Reading the interface of a minibinder with a rhodanese-like protein

The target is a rhodanese-like domain-containing protein from Ilyomonas limi, with this sequence: MRPAITKQEVQLLQQTNASVKMVDIRAIEEYEKQHIPRVMNIPAEHLNDNLIVFDREDIIVCICTHGKERSQQAAELLYHQGFKNTFYLLGGTAGWLNQETPLAKASTDISLLHLEAAMNNREN

The starting design is a helical minibinder of 90 residues: MRRERLREVFELLERALRGEDPELAEILLRGLEEAMEDYLEEEGEGDPRREAIDALRKLARLAMFLEDARLAQRALSVLSRIYGRVEREA

Computed backbone of the complex, before any changes:
Amino acid sequence: MRPAITKQEVQLLQQTNASVKMVDIRAIEEYEKQHIPRVMNIPAEHLNDNLIVFDREDIIVCICTHGKERSQQAAELLYHQGFKNTFYLLGGTAGWLNQETPLAKASTDISLLHLEAAMNNREN
Amino acid sequence: MRRERLREVFELLERALRGEDPELAEILLRGLEEAMEDYLEEEGEGDPRREAIDALRKLARLAMFLEDARLAQRALSVLSRIYGRVEREA
């Protein structure tokens, strides 16, 4: 089973000379609705036909919505095709987009909680 | 020369993709596929074939950064098909 990789680990690798290729393996309709910026889309059923984009030394991160079975299976496919540095993104697109803040932005999230509480106390 | 014409098509296609111009890119992708087939039918092997492979990979890498997902998918599909032919016929 190919291992997961976290957003923080990906971002650390992107600060090095390592070649990191992030690939969203969802259907184009899901990708167009919401995706991680600057991440390419190759639907899983076309992945084996589009290996030209990958080098053997790439760190490849397979991404679906929640980082579960679909992205794990895509990572396994690429591993068996000879791309030995393949992972799946823990938490997927949803996790990545919700983990936008370092610790310094925690106060902003508190403000959002206050807004939600205010909206829930409103009568219809 | 077919090699020079092919190189020109690669250069124009790169500019069209970078400008995210889907109408121009589609025309050039079709032209590239046709030009490559003619090139492979007449060309032998060695440096010209490797040059074509390098150019195809360069364009495929460029497509990875396009915000227009449909353009990116179309470009990758065509480039991957051509790449498979070049590799198979080597």

All structures here are computed, so every effect on binding is a prediction rather than a measurement.

The binder presents its third and fourth helices. On the third, Arg57 and Arg61 form salt bridges with target Asp55, Ala60 rests against target Ile52, and Met64 lies over target Lys21, Met40 and Val53. On the fourth, Ala69, Arg70 and Gln73 gather around target Ile28, while Leu76, Ser80 and Tyr83 reach target Asn50 or Ile52. Each step is compared with the parent sequence, the best design so far.

What happens with lysine in place of the binder's Arg61 and alanine in place of Gln73? The modelled interface deteriorates, and no reliable pose emerges. Arg61 pairs with target Asp55, while Gln73 touches target Ile28 and Pro43 and hydrogen-bonds to Asn41. Alanine probably cannot cover that patch, though either replacement could be responsible.

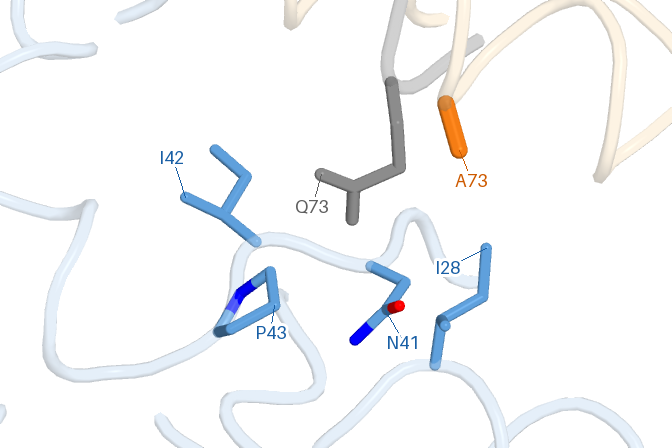
Alanine in place of Gln73 near target Ile28, Asn41, Ile42 and Pro43, with the old side chain gray, the new one orange and target residues blue. The close-ups each come from a single predicted structure, whose polar contacts are dashed; the description keeps to bonds found in a majority of the models.

How does asparagine in place of the binder's Arg70 fare? The modelled interface deteriorates, leaving the placement uncertain. Arginine lies against target Ile28 and forms salt bridges with Glu29 and Glu32. Short, neutral asparagine presumably lacks both the reach and the charge for this acidic spot.

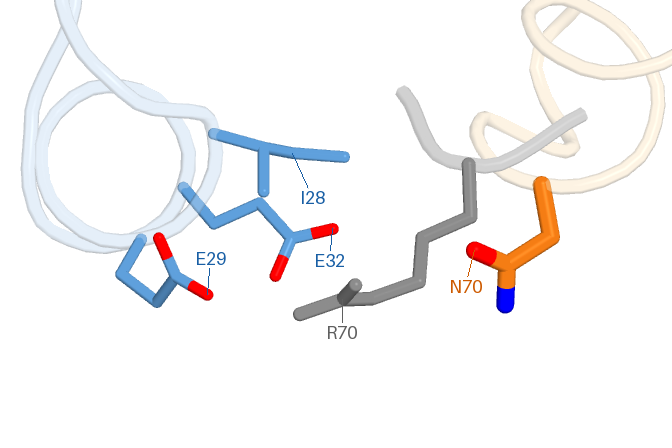
Asparagine in place of Arg70, with target Ile28, Glu29 and Glu32.

What about lysine in place of both Arg57 and Arg61 of the binder, with asparagine in place of Ser77? The modelled interface improves, and this becomes the parent sequence. Lys57 still touches target Ile52 but loses arginine's backbone hydrogen bond there and its salt bridge to Asp55. Lys61 keeps its own bridge to target Asp55 and no longer crowds the like charge of Lys21, which may help. Asn77, like serine, only grazes target Asn50. Credit cannot be divided, but the tolerance of Lys61 suggests Ala73 caused the earlier loss.

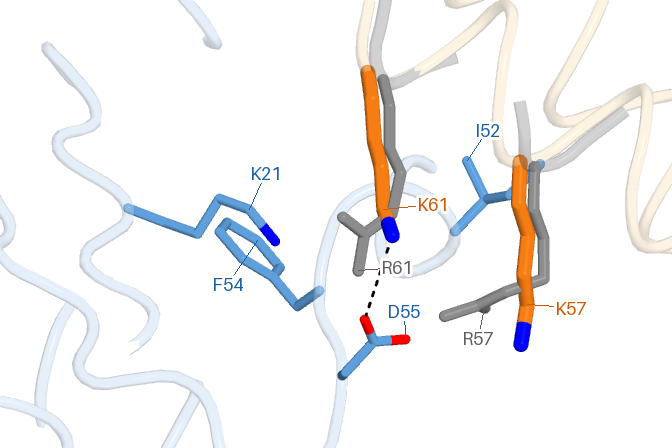
Lysines in place of Arg57 and Arg61, with target Lys21, Ile52, Phe54 and Asp55.

What does leucine in place of the binder's Arg70 do? The modelled interface deteriorates sharply, with no dependable pose. Leucine could in principle cover target Ile28, but cannot pair with Glu29 or Glu32. Since polar and nonpolar neutral residues both lose here, positive charge probably matters.

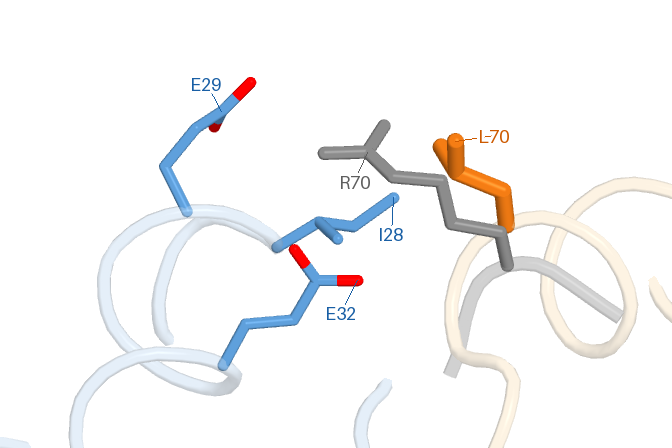
Leucine in place of Arg70, with target Ile28, Glu29 and Glu32.

Suppose the binder takes valine in place of Leu56, arginine in place of Gln73, tyrosine in place of Asn77 and methionine in place of Leu79? A large deterioration of the modelled interface follows, and the pose is unresolved. Leu56 and Leu79 only brush target Ile52, and Asn77 brushes Asn50, whereas Gln73 is well engaged with target Ile28, Asn41 and Pro43. A charge on that largely nonpolar patch is one possible cause.

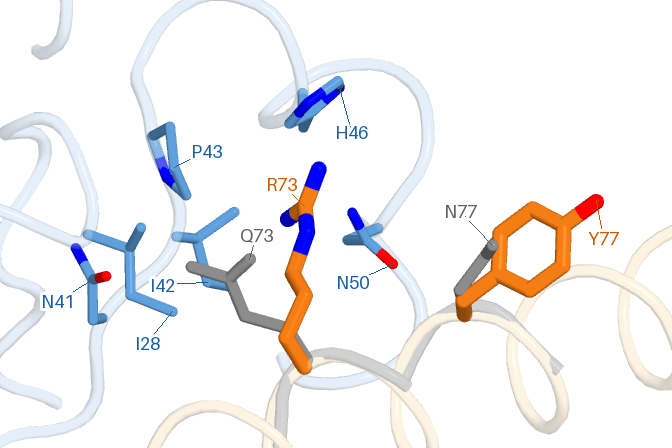
Arginine in place of Gln73 and tyrosine in place of Asn77, overlaid on the parent's pose near target Ile28, Asn41, Pro43, His46 and Asn50.

And proline in place of the binder's Ala69? The modelled interface improves, and proline is carried forward. It keeps alanine's contacts with target Ile28 and Tyr31 and also reaches Glu32. This position begins the fourth helix, where proline is easily accommodated, so the ring plausibly adds surface without disturbing the backbone.

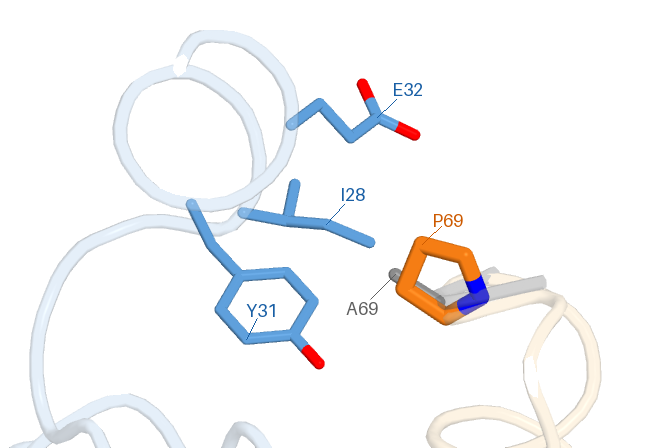
Proline in place of Ala69, with target Ile28, Tyr31 and Glu32.

What comes of leucine in place of the binder's Gln73 and arginine in place of Gly84? Together they improve the modelled interface and join the parent sequence. Gln73, by now touching only target Ile28, gives way to a leucine lying against Pro43 and His46, whose rings suit a nonpolar partner. Glycine had no steady contact, but Arg84 hydrogen-bonds to the backbone of target Asp49. Binder Asn77 also gains a hydrogen bond to target Asn50. Either replacement, or both, may account for the gain.

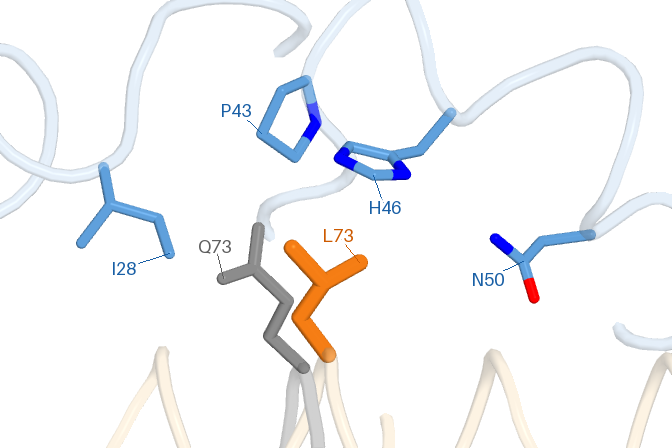
Leucine in place of Gln73, with target Ile28, Pro43, His46 and Asn50.

What follows from valine in place of Glu43, in a binder loop? The modelled interface deteriorates greatly, and the binder finds no convincing placement. Glu43 makes no steady target contact, so the contacts offer no explanation, although an effect on the binder's fold is conceivable.

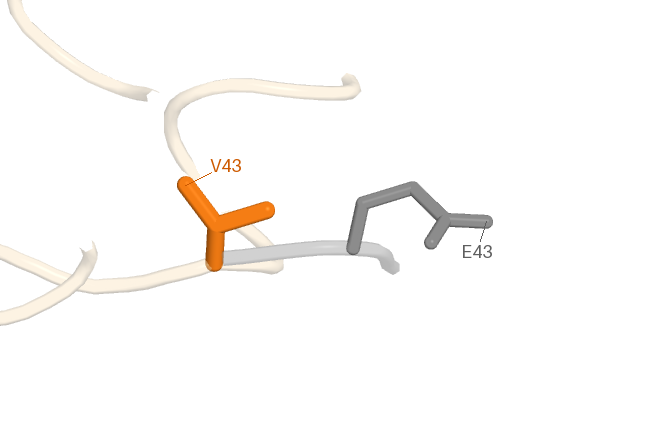
Valine in place of Glu43, overlaid on the parent's pose with no target residue nearby.

How about valine in place of Ala25 and glutamate in place of Gly31, in the binder's second helix? The modelled interface improves, and both are kept. Neither position steadily touches the target before or after. Glutamate favors helices more than glycine does, so a firmer scaffold is a possible reason.

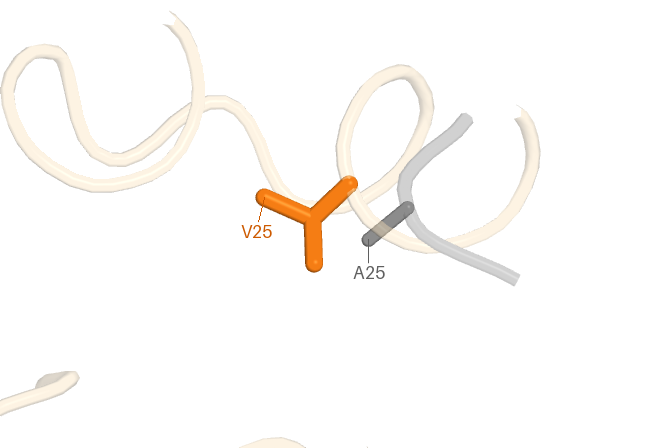
Valine in place of Ala25, with no target residue nearby.

What if the binder has serine in place of Met1, glutamate in place of both Arg15 and Gly46, and glycine in place of Ala72? The modelled interface improves, giving a new parent sequence. None of these positions holds a target contact in either design, but binder Met64 now reaches target Ile42. A small shift in seating may be involved, though its source is unclear.

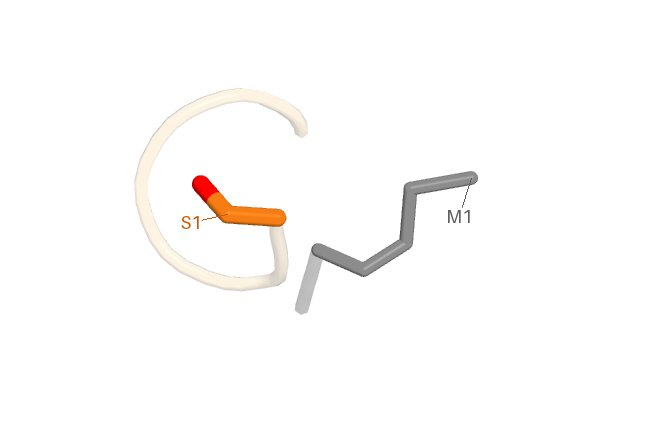
Serine in place of Met1, with no target residue nearby.

How does valine in place of the binder's Glu43 behave in this background? Again the modelled interface deteriorates severely and the pose is uncertain. Glu43 still has no steady target partner, so the repeated loss suggests an indirect role for this loop.

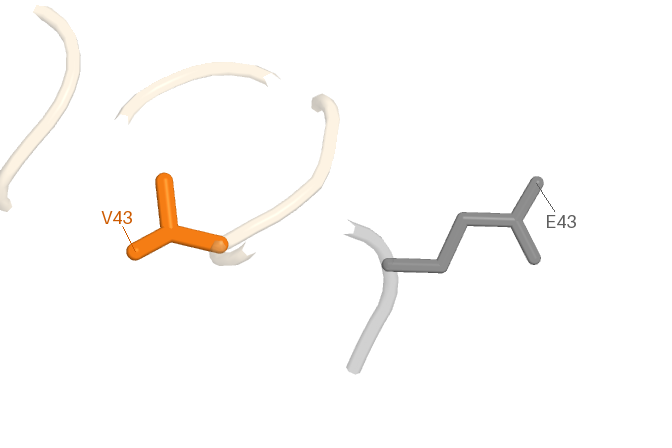
Valine in place of Glu43, overlaid on the current parent's pose with no target residue nearby.

What is the effect of arginine in place of both Glu41 and Lys58 of the binder? The modelled interface is essentially unchanged, and the parent sequence stays. These positions, in the second and third helices, lack steady target contacts with either side chain, which may explain why even a charge reversal passes.

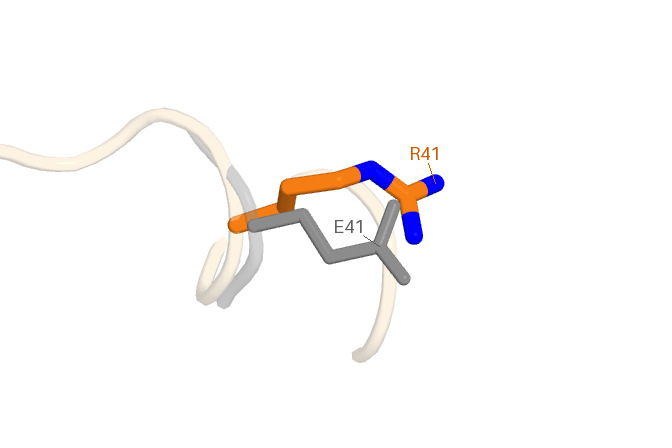
Arginine in place of Glu41, with no target residue nearby.

And arginine in place of the binder's Ile27, with glutamate in place of Ala55? Here the modelled interface deteriorates badly, without a trustworthy pose. Neither original residue steadily contacts the target. Putting charges at these nonpolar positions might disrupt packing between the binder's second and third helices.

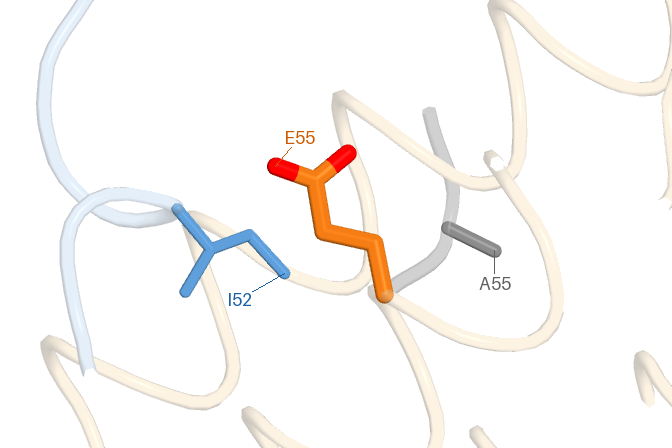
Glutamate in place of Ala55, overlaid on the parent's pose near target Ile52.

What results from arginine in place of the binder's Leu76 and methionine in place of Arg84? The modelled interface deteriorates heavily. Leu76 nestles among target Ile42, Asn50 and Val53, and arginine trades this for a hydrogen bond to the backbone of Asn41. Met84 loses the bond to target Asp49, and target Val53 now meets binder Met64 instead of Lys61. The new polar link apparently cannot repay the combined losses.

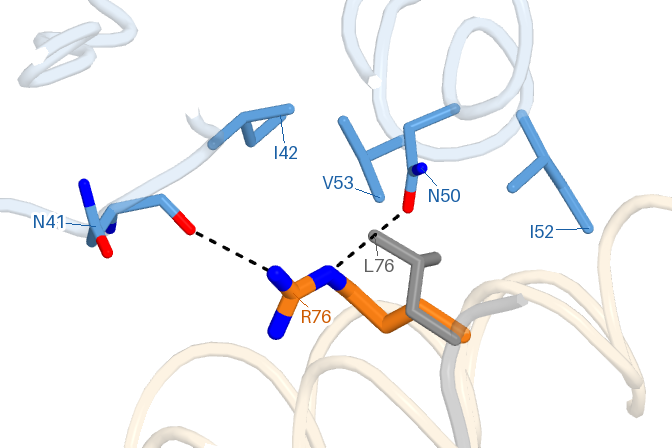
Arginine in place of Leu76, with target Asn41, Ile42, Asn50, Ile52 and Val53.

How do tyrosine in place of the binder's Pro69 and histidine in place of Arg84 perform? The modelled interface deteriorates steeply, and no pose is credible. Tyrosine may be too bulky for proline's seat against target Ile28, Tyr31 and Glu32, and histidine too short to reach the backbone of Asp49.

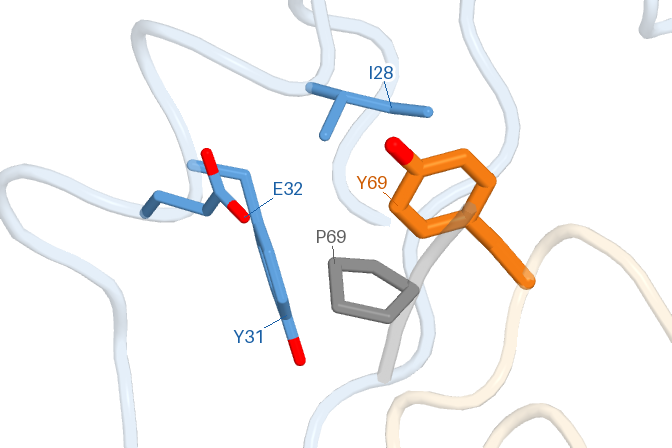
Tyrosine in place of Pro69, overlaid on the parent's pose near target Ile28, Tyr31 and Glu32.

What about tryptophan in place of the binder's Leu56 and lysine in place of Arg84? This pair brings a major deterioration of the modelled interface and an unsettled pose. Leu56 only skims target Ile52, but tryptophan may not fit there. Lysine keeps the charge yet may miss arginine's hydrogen bond to target Asp49.

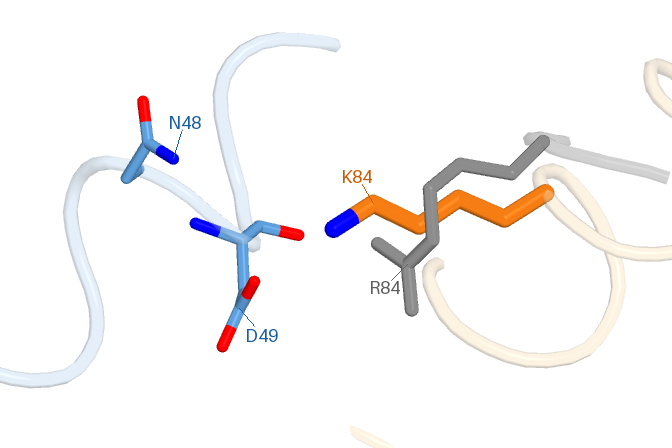
Lysine in place of Arg84, with target Asn48 and Asp49.

What happens with valine in place of the binder's Ala60 and proline in place of Leu76? The modelled interface deteriorates drastically, with no clear placement. Valine could crowd target Ile52, which alanine already touches. Proline in mid-helix probably distorts the backbone while giving up leucine's fit against target Ile42, Asn50 and Val53.

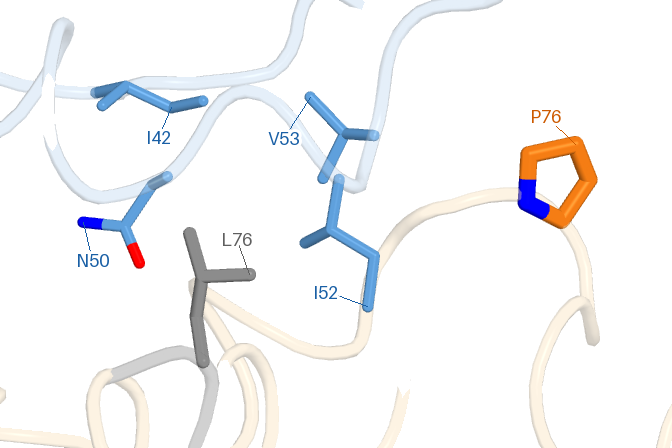
Proline in place of Leu76, overlaid on the parent's pose near target Ile42, Asn50, Ile52 and Val53.

Suppose the binder carries valine in place of Leu56, alanine in place of both Phe65 and Ser80, and threonine in place of Arg84? The modelled interface deteriorates, and the binder adopts a different pose. Phe65's contacts with target Arg38 and Met40 vanish, as do the hydrogen bonds from Ser80 to target Asp49 and Asn50 and from Arg84 to Asp49. Instead, Val56 meets target Leu12, Ala80 meets Gln8, Glu9 and Leu12, and Thr84 meets Pro102. Losing several anchors together probably releases the binder from its site.

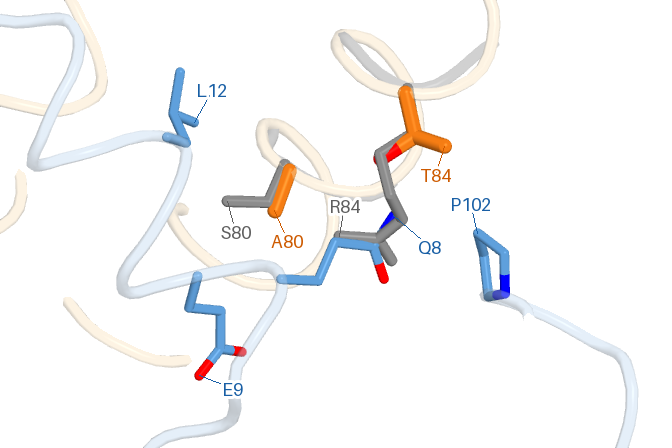
Alanine in place of Ser80 and threonine in place of Arg84, with the old binder overlaid on the new pose near target Gln8, Glu9, Leu12 and Pro102.

The best design overall comes from the step that introduced Ser1, Glu15, Glu46 and Gly72, and retains all earlier accepted replacements: SRRERLREVFELLEEALRGEDPELVEILLRELEEAMEDYLEEEGEEDPRREAIDALKKLAKLAMFLEDPRLGLRALNVLSRIYRRVEREA

Its modelled interface is confidently placed and greatly improved over the start.

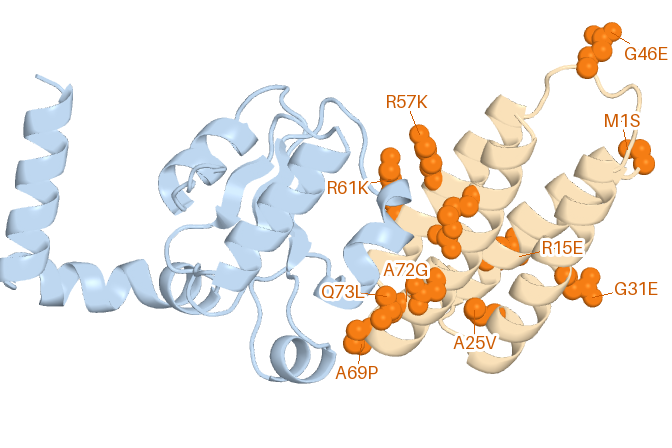
The final complex, with the target pale blue, the binder pale orange and side chains that differ from the start as orange spheres.

What does this target want from a binder? The predictions favor a nonpolar center with polar anchors around it. Binder Leu76, Met64 and Phe65 cover the patch of target Met40, Ile42 and Val53, Leu73 lies against target Ile28, Pro43 and His46, and small Ala60 and aromatic Tyr83 flank target Ile52.

At one end, the predictions favor compact Pro69 beside target Tyr31 and positive Arg70 facing target Glu29 and Glu32, both supported by single replacements. At the other, hydrogen bonds from Asn77, Ser80 and Arg84 hold target Asp49 and Asn50. Lys57 and Lys61 both pair with target Asp55 in the final model, although Lys61 again lies near target Lys21.

The predictions argue against a neutral residue at binder position 70 and valine at 43. Less certainly, because these came alongside other changes, they disfavor alanine or arginine at 73, arginine or proline at 76, bulk at 56, 60 or 69, charges at 27 and 55, and giving up Arg84.